Mutating a minibinder against a Candidatus Kentron PIN domain protein

The target is a predicted nucleic acid-binding protein containing a PIN domain, from unclassified Candidatus Kentron.

Target sequence: MTEYVFDTSALLSYIEDEEGAETIADLLGKALDGEISIFISTITAIEFFSASVKKQGWAVAKERLEQMEDLPLIEEPLNSNFRKIIGEMQFEIIDEITAVKRLDFADSCIAGLARSKNAVLVHKDRHFKSVEDEIEQLALPYHEYG

Starting binder: TIRELWREILKLQREFLRDIVEFYARTDDPEELEEAFDKFQQVREINRRAQRAIRRRRRRGSPEAEEETQREVQELIRQFREILRELRRMVRR

A model of the two together, with the target as the first chain:
Amino acid sequence: MTEYVFDTSALLSYIEDEEGAETIADLLGKALDGEISIFISTITAIEFFSASVKKQGWAVAKERLEQMEDLPLIEEPLNSNFRKIIGEMQFEIIDEITAVKRLDFADSCIAGLARSKNAVLVHKDRHFKSVEDEIEQLALPYHEYG
Amino acid sequence: TIRELWREILKLQREFLRDIVEFYARTDDPEELEEAFDKFQQVREINRRAQRAIRRRRRRGSPEAEEETQREVQELIRQFREILRELRRMVRR
Repeated sequence: MTEYVFDTSALLSYIEDEEGAETIADLLGKALDGEISIFISTITAIEFFSASVKKQGWAVAKERLEQMEDLPLIEEPLNSNFRKIIGEMQFEIIDEITAVKRLDFADSCIAGLARSKNAVLVHKDRHFKSVEDEIEQLALPYHEYG
Repeated sequence: TIRELWREILKLQREFLRDIVEFYARTDDPEELEEAFDKFQQVREINRRAQRAIRRRRRRGSPEAEEETQREVQELIRQFREILRELRRMVRR
């Protein structure tokens, strides 16, 4: 069974009906049928709500969050089992004393979840290119927005 | 297929969210706001009913269950479209 993790950018693209939304709708149908499992981090749910409040205001954001909660998604809470793998996603280790940050905290949590599940990370965020050798990815199409 | 029908419900939900934003931008009338909230809860229930029906037909696994579920989800789509049409009339007024 193939497992998927949706990034915040993928969920926002879906709810706003951007290019790539049909790919996400297809995966949601497969999840409802039990053919796949789709996970999100609690961080994703938080970012989705926060971005929605900022863009659309409180009332719309509440409704968007409630509709997201009705989707066949599995929300995975942060717990101590993820701390090492999240750190490993956040930093590229160069040597014993040097590490280079490659993902911010939220992206590292989401990538860490994908790594821990051996799942395909679905996103519309170029920052995940920094971990392309470690995480199988499905990058949604994006355009420079007018 | 049943998957395509539920995909249609998902598309209708996104359309509803788009239209409700426009509605909230146009009115502060408490009665109209309450009506819009009621419609939102109705479309949420339609999606939940569709999901329950789809999961039940997997458990039953028969051609009769498949056809019964298809008819049920098609009826839910008709109900959703009526609610969306009502919201759009409110936005235009």

All structures and binding outcomes here are computed predictions, not measurements.

Problem 1. Does R7E+L10Q strengthen binding over the starting design, our first template?

Solution. No, predicted binding gets far weaker. Binder R7 forms salt bridges with target E22 and D26, and binder L10 rests against target A25 and L28. The variant cannot be placed reliably. Charge repulsion and lost hydrophobic packing are both plausible causes, but this trial cannot separate them.

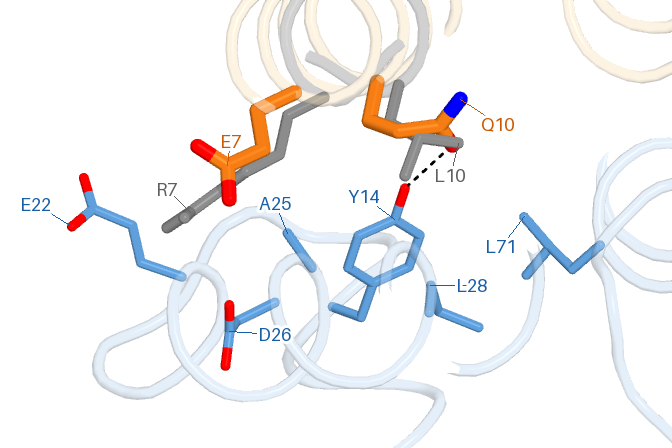
R7E+L10Q near target E22, A25, D26 and L28, with old side chains gray, new ones orange and target residues blue. The close-ups each come from a single predicted structure, whose polar contacts are dashed; the description keeps to bonds found in a majority of the models.

Problem 2. Should I prioritize V43H+R58L when choosing binders to make?

Solution. No, predicted binding falls sharply, leaving no dependable pose. Binder V43 has no steady target contact, whereas R58 hydrogen-bonds to the backbone of target L32 and D33. A leucine side chain cannot make those bonds, though either mutation may contribute.

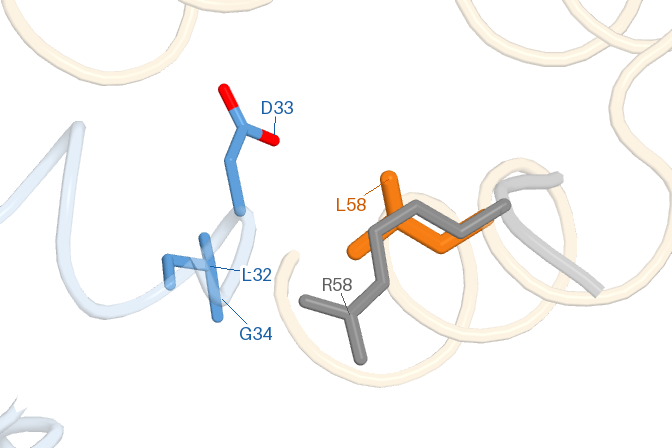
R58L, overlaid on the earlier pose, near target L32, D33 and G34.

Problem 3. Assume W6F+R7L is introduced. Is binding predicted to drop?

Solution. No, it is predicted to rise, and both mutations enter the template. In the binder's first helix, the smaller F6 keeps tryptophan's contacts with target G29 and L32 but not L28 and P72. Binder L7 trades salt bridges for packing against target A25. Hydrophobic contact seems to suit this target helix, although neither mutation is tested alone.

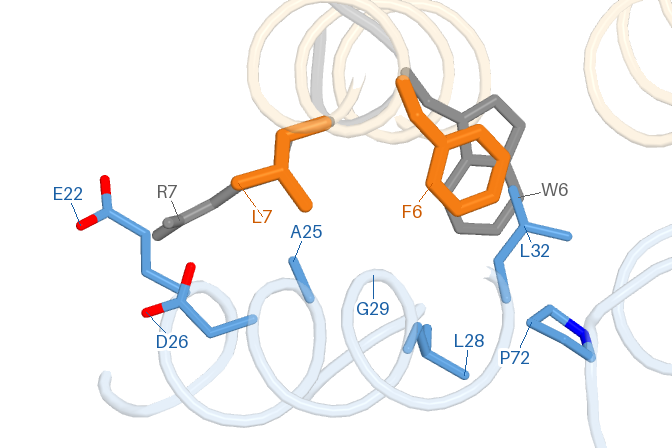
W6F+R7L near target E22, A25, D26, G29 and L32.

Problem 4. Say whether L17D+I20L+P30T raises binding.

Solution. It does in the prediction, and all three carry forward. Binder D17 gives up leucine's packing against target E63 and Q67 but forms a salt bridge with target R64. Binder L20 lies against target E63, which isoleucine only grazes, while position 30 still has no steady contact. The new charge pair is a plausible but unisolated contributor.

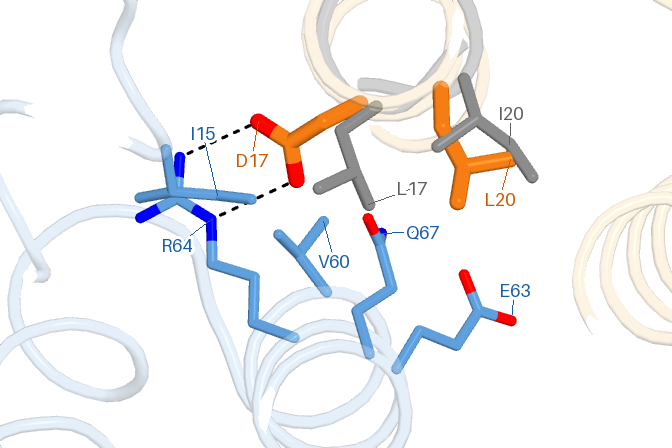
L17D+I20L near target I15, E63, R64 and Q67.

Problem 5. Should I expect R44N to boost binding?

Solution. No, expect a steep decline. In the binder's second helix, R44 forms salt bridges with target E66 and D70. With asparagine, no trustworthy pose emerges, probably because a short, neutral side chain cannot replace that pairing.

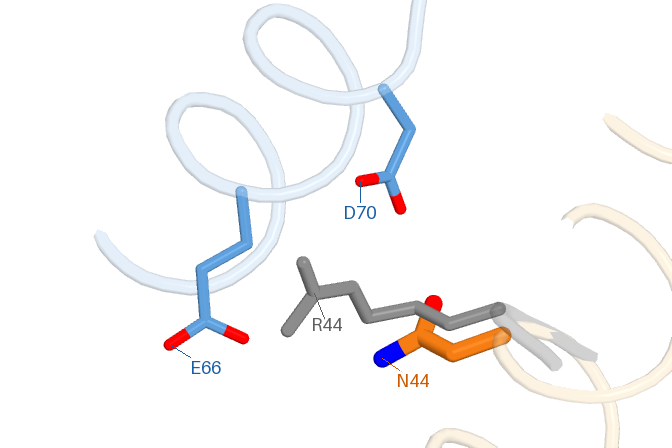
R44N, overlaid on the earlier pose, near target E66 and D70.

Problem 6. Characterise the binding outcome of Y24E.

Solution. Predicted binding improves greatly, making this the template. Binder Y24 touches target A59 and V60 and hydrogen-bonds to target E63. Glutamate loses those contacts and puts a negative charge beside E63, which is normally unfavorable. Elsewhere, binder D17 gains a hydrogen bond to target Q67, and binder F37 meets target E63. These may help, but the local contacts do not explain the gain.

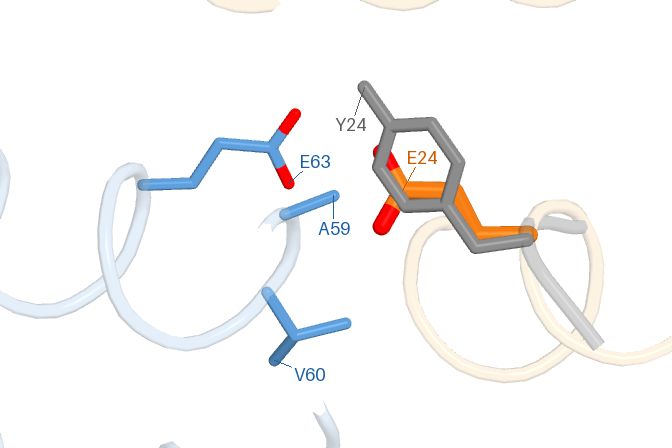
Y24E near target A59, V60 and E63.

Problem 7. Does R44N strengthen binding in this newer template?

Solution. No, modelled binding again gets far weaker. Binder N44 now hydrogen-bonds to target E63 and Q67, but the salt bridges to target E66 and D70 are gone. Neutral hydrogen bonds appear to be a poor substitute on this acidic patch.

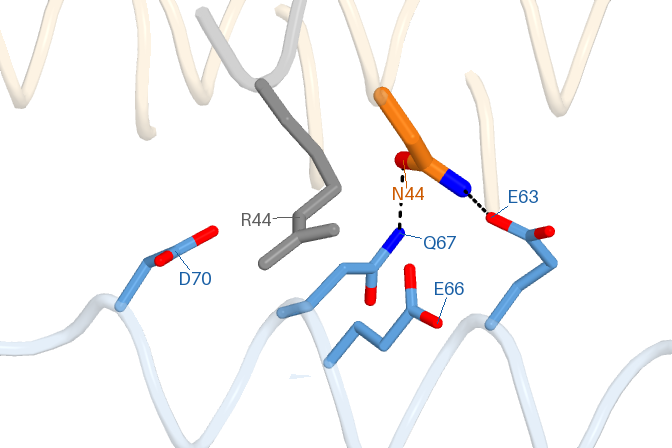
R44N near target E63, E66, Q67 and D70.

Problem 8. Should I prioritize F6V+L20H+R48K?

Solution. No, predicted binding falls heavily, and the binder's placement becomes uncertain. The mutations shrink the side chain facing target G29 and L32, add polarity beside target E63, and replace an arginine paired with target D70. Their separate effects are unknown.

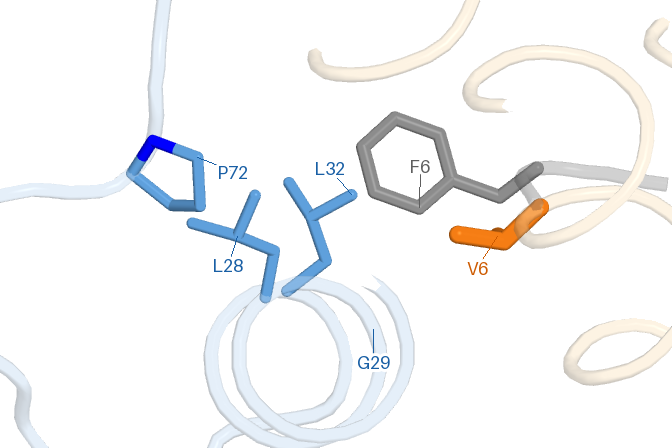
F6V near target L28, G29, L32 and P72.

Problem 9. Assume K11G+Q13A+Q41Y is introduced. Is binding predicted to drop?

Solution. Yes, a large drop is predicted. Binder A13 only brushes target Q67, where glutamine packs, and binder Y41 loses glutamine's hydrogen bond to target E66. Binder K11 has little contact to lose, but glycine may destabilize its helix.

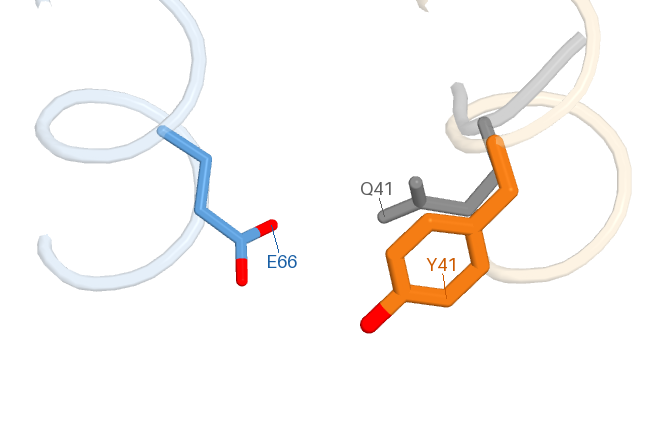
Q41Y near target E66.

Problem 10. Say whether L7H+R48H raises binding.

Solution. It doesn't; it lowers predicted binding. Binder H7 keeps contact with target A25 and adds hydrogen bonds to target E22 and D26. Binder H48 replaces a salt bridge to target D70 with a hydrogen bond. Since histidine is mostly neutral, the lost charge may outweigh the added bonds.

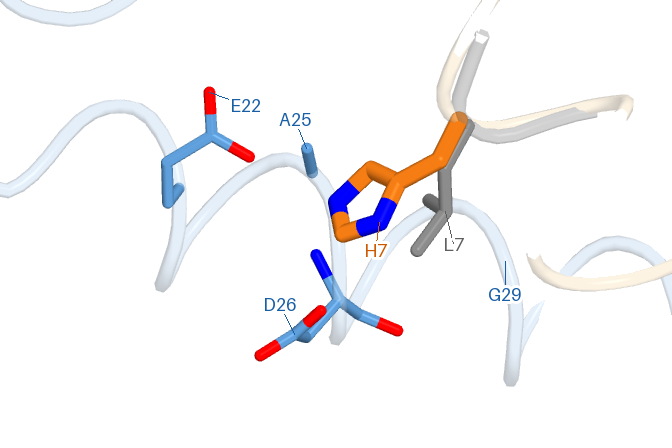
L7H near target E22, A25 and D26.

Problem 11. Should I expect Q41Y alone to boost binding?

Solution. No, expect a large decline. Binder Y41 leans against target E63 instead of hydrogen-bonding to target E66. Binder F37 loses its contact with E63, and binder D17 its bond to target Q67, suggesting that the bulky ring disturbs the surrounding interface.

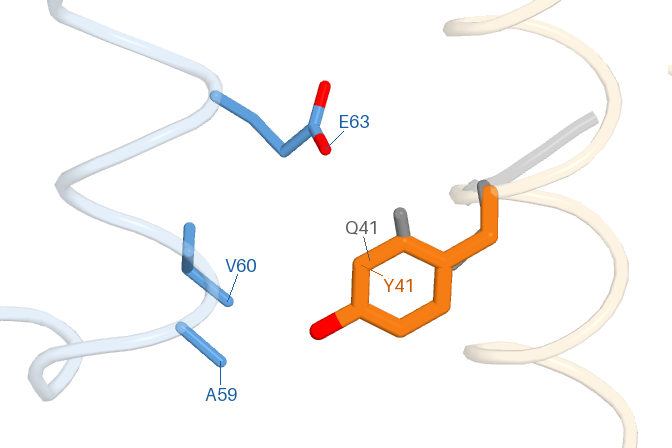
Q41Y near target A59, V60 and E63, with the old binder overlaid on the new pose.

Problem 12. Characterise the binding outcome of R3E+F6H+R58K.

Solution. Predicted binding is severely impaired, with no reliable pose. Binder R3 pairs with target D33 and E35, which glutamate would likely repel. F6H adds polarity against target L32, and R58K may weaken the hydrogen bonding to the target backbone. No single cause is isolated.

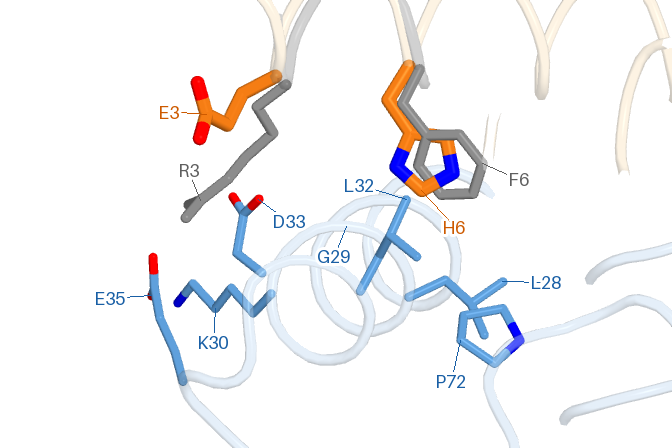
R3E+F6H, overlaid on the earlier pose, near target G29, L32, D33 and E35.

Problem 13. Does L10V+R55Q strengthen binding?

Solution. No, computed binding gets much weaker, and the binder shifts. Its V10 touches target Y14 instead of A25 and L28, and its Q55 loses arginine's packing against target L32. The salt bridge from binder D17 to target R64 also disappears. The longer side chains may help hold the helices in position.

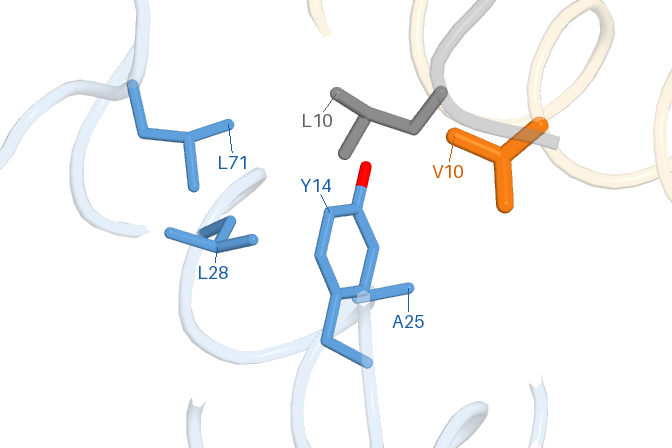
L10V near target Y14, A25 and L28.

Problem 14. Should I prioritize Q41R?

Solution. There is no particular reason to; predicted binding is about unchanged, so the template keeps Q41. Arginine exchanges the hydrogen bond to target E66 for a salt bridge with target E63. Unlike tyrosine, it may compensate for the lost bond through its charge and flexibility.

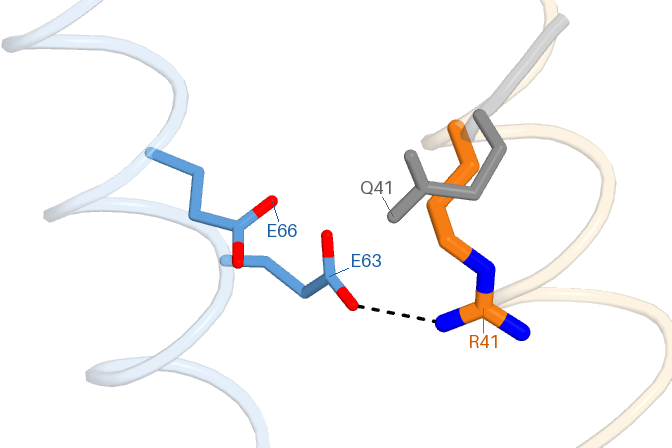
Q41R near target E63 and E66.

Problem 15. Assume E24R is introduced. Is binding predicted to drop?

Solution. No, it is predicted to rise, and R24 joins the template. The like-charge encounter with target E63 becomes a salt bridge, and the side chain also reaches target A59. Charge complementarity plausibly explains this step, though not why glutamate outperforms tyrosine.

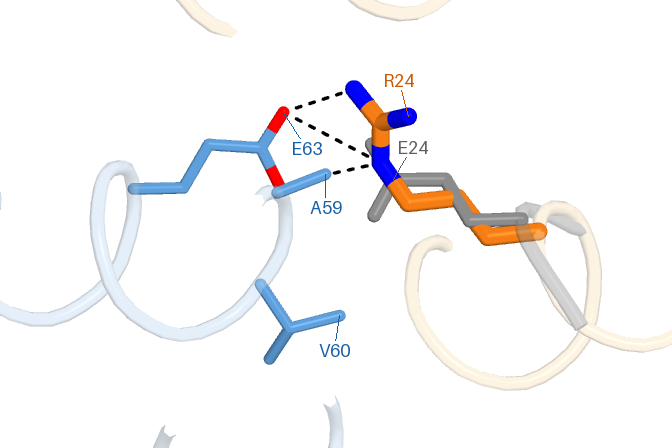
E24R near target A59, V60 and E63.

Problem 16. Say whether Q41Y+I54L raises binding.

Solution. It doesn't; predicted binding is far lower. Binder Y41 again leaves target E66 for E63, and binder L54 loses isoleucine's contact with target L32. The pose moves, separating binder L10 from target A25 and L28. Because Q41Y alone is very costly in trial 11, the effect of I54L remains unclear.

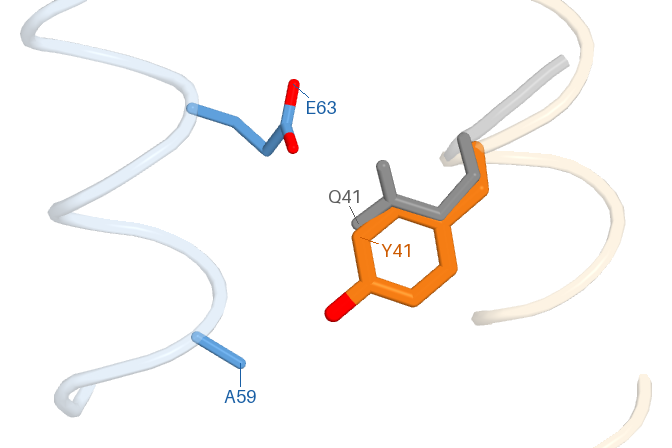
Q41Y near target A59 and E63, with the old binder overlaid on the new pose.

Problem 17. Should I expect R92A to boost binding?

Solution. No, expect essentially no change, and the template keeps R92. This position lies in the binder's third helix, where neither side chain makes steady contact with the target.

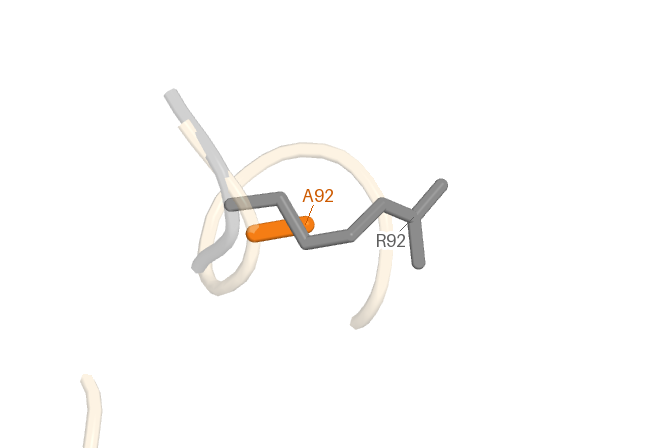
R92A, with no target residue close enough to draw.

The best design is the template from trial 15, carrying W6F+R7L+L17D+I20L+Y24R+P30T relative to the start. Its predicted binding is far better, and its interface is confidently modelled.

Final binder: TIRELFLEILKLQREFDRDLVEFRARTDDTEELEEAFDKFQQVREINRRAQRAIRRRRRRGSPEAEEETQREVQELIRQFREILRELRRMVRR

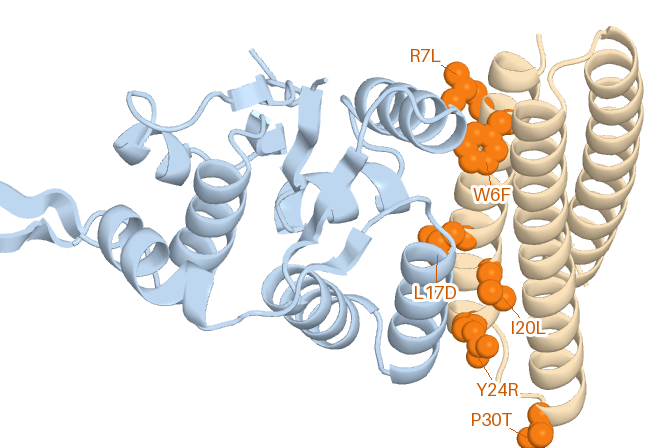
The final complex, with the target pale blue, the binder pale orange and side chains that differ from the start as orange spheres.

The predictions favor positive side chains facing this target's acidic residues: binder R24 with target E63, R44 with target E66 and D70, R48 with target D70, and R3 with target D33 and E35. Single mutations support R24 and R44, while the evidence for R3 and R48 comes from combinations. Opposite the basic target R64, the favored design carries an aspartate at binder position 17.

They also favor hydrophobic packing by binder F6, L7, L10 and I54 along target A25, L28, G29 and L32, although these positions change only in combinations. Binder position 41 suits a flexible polar side chain, glutamine or arginine. Avoid tyrosine there and asparagine at 44, and be wary of shrinking or adding polarity to binder positions 6 and 10, or of reversing the charge at position 3.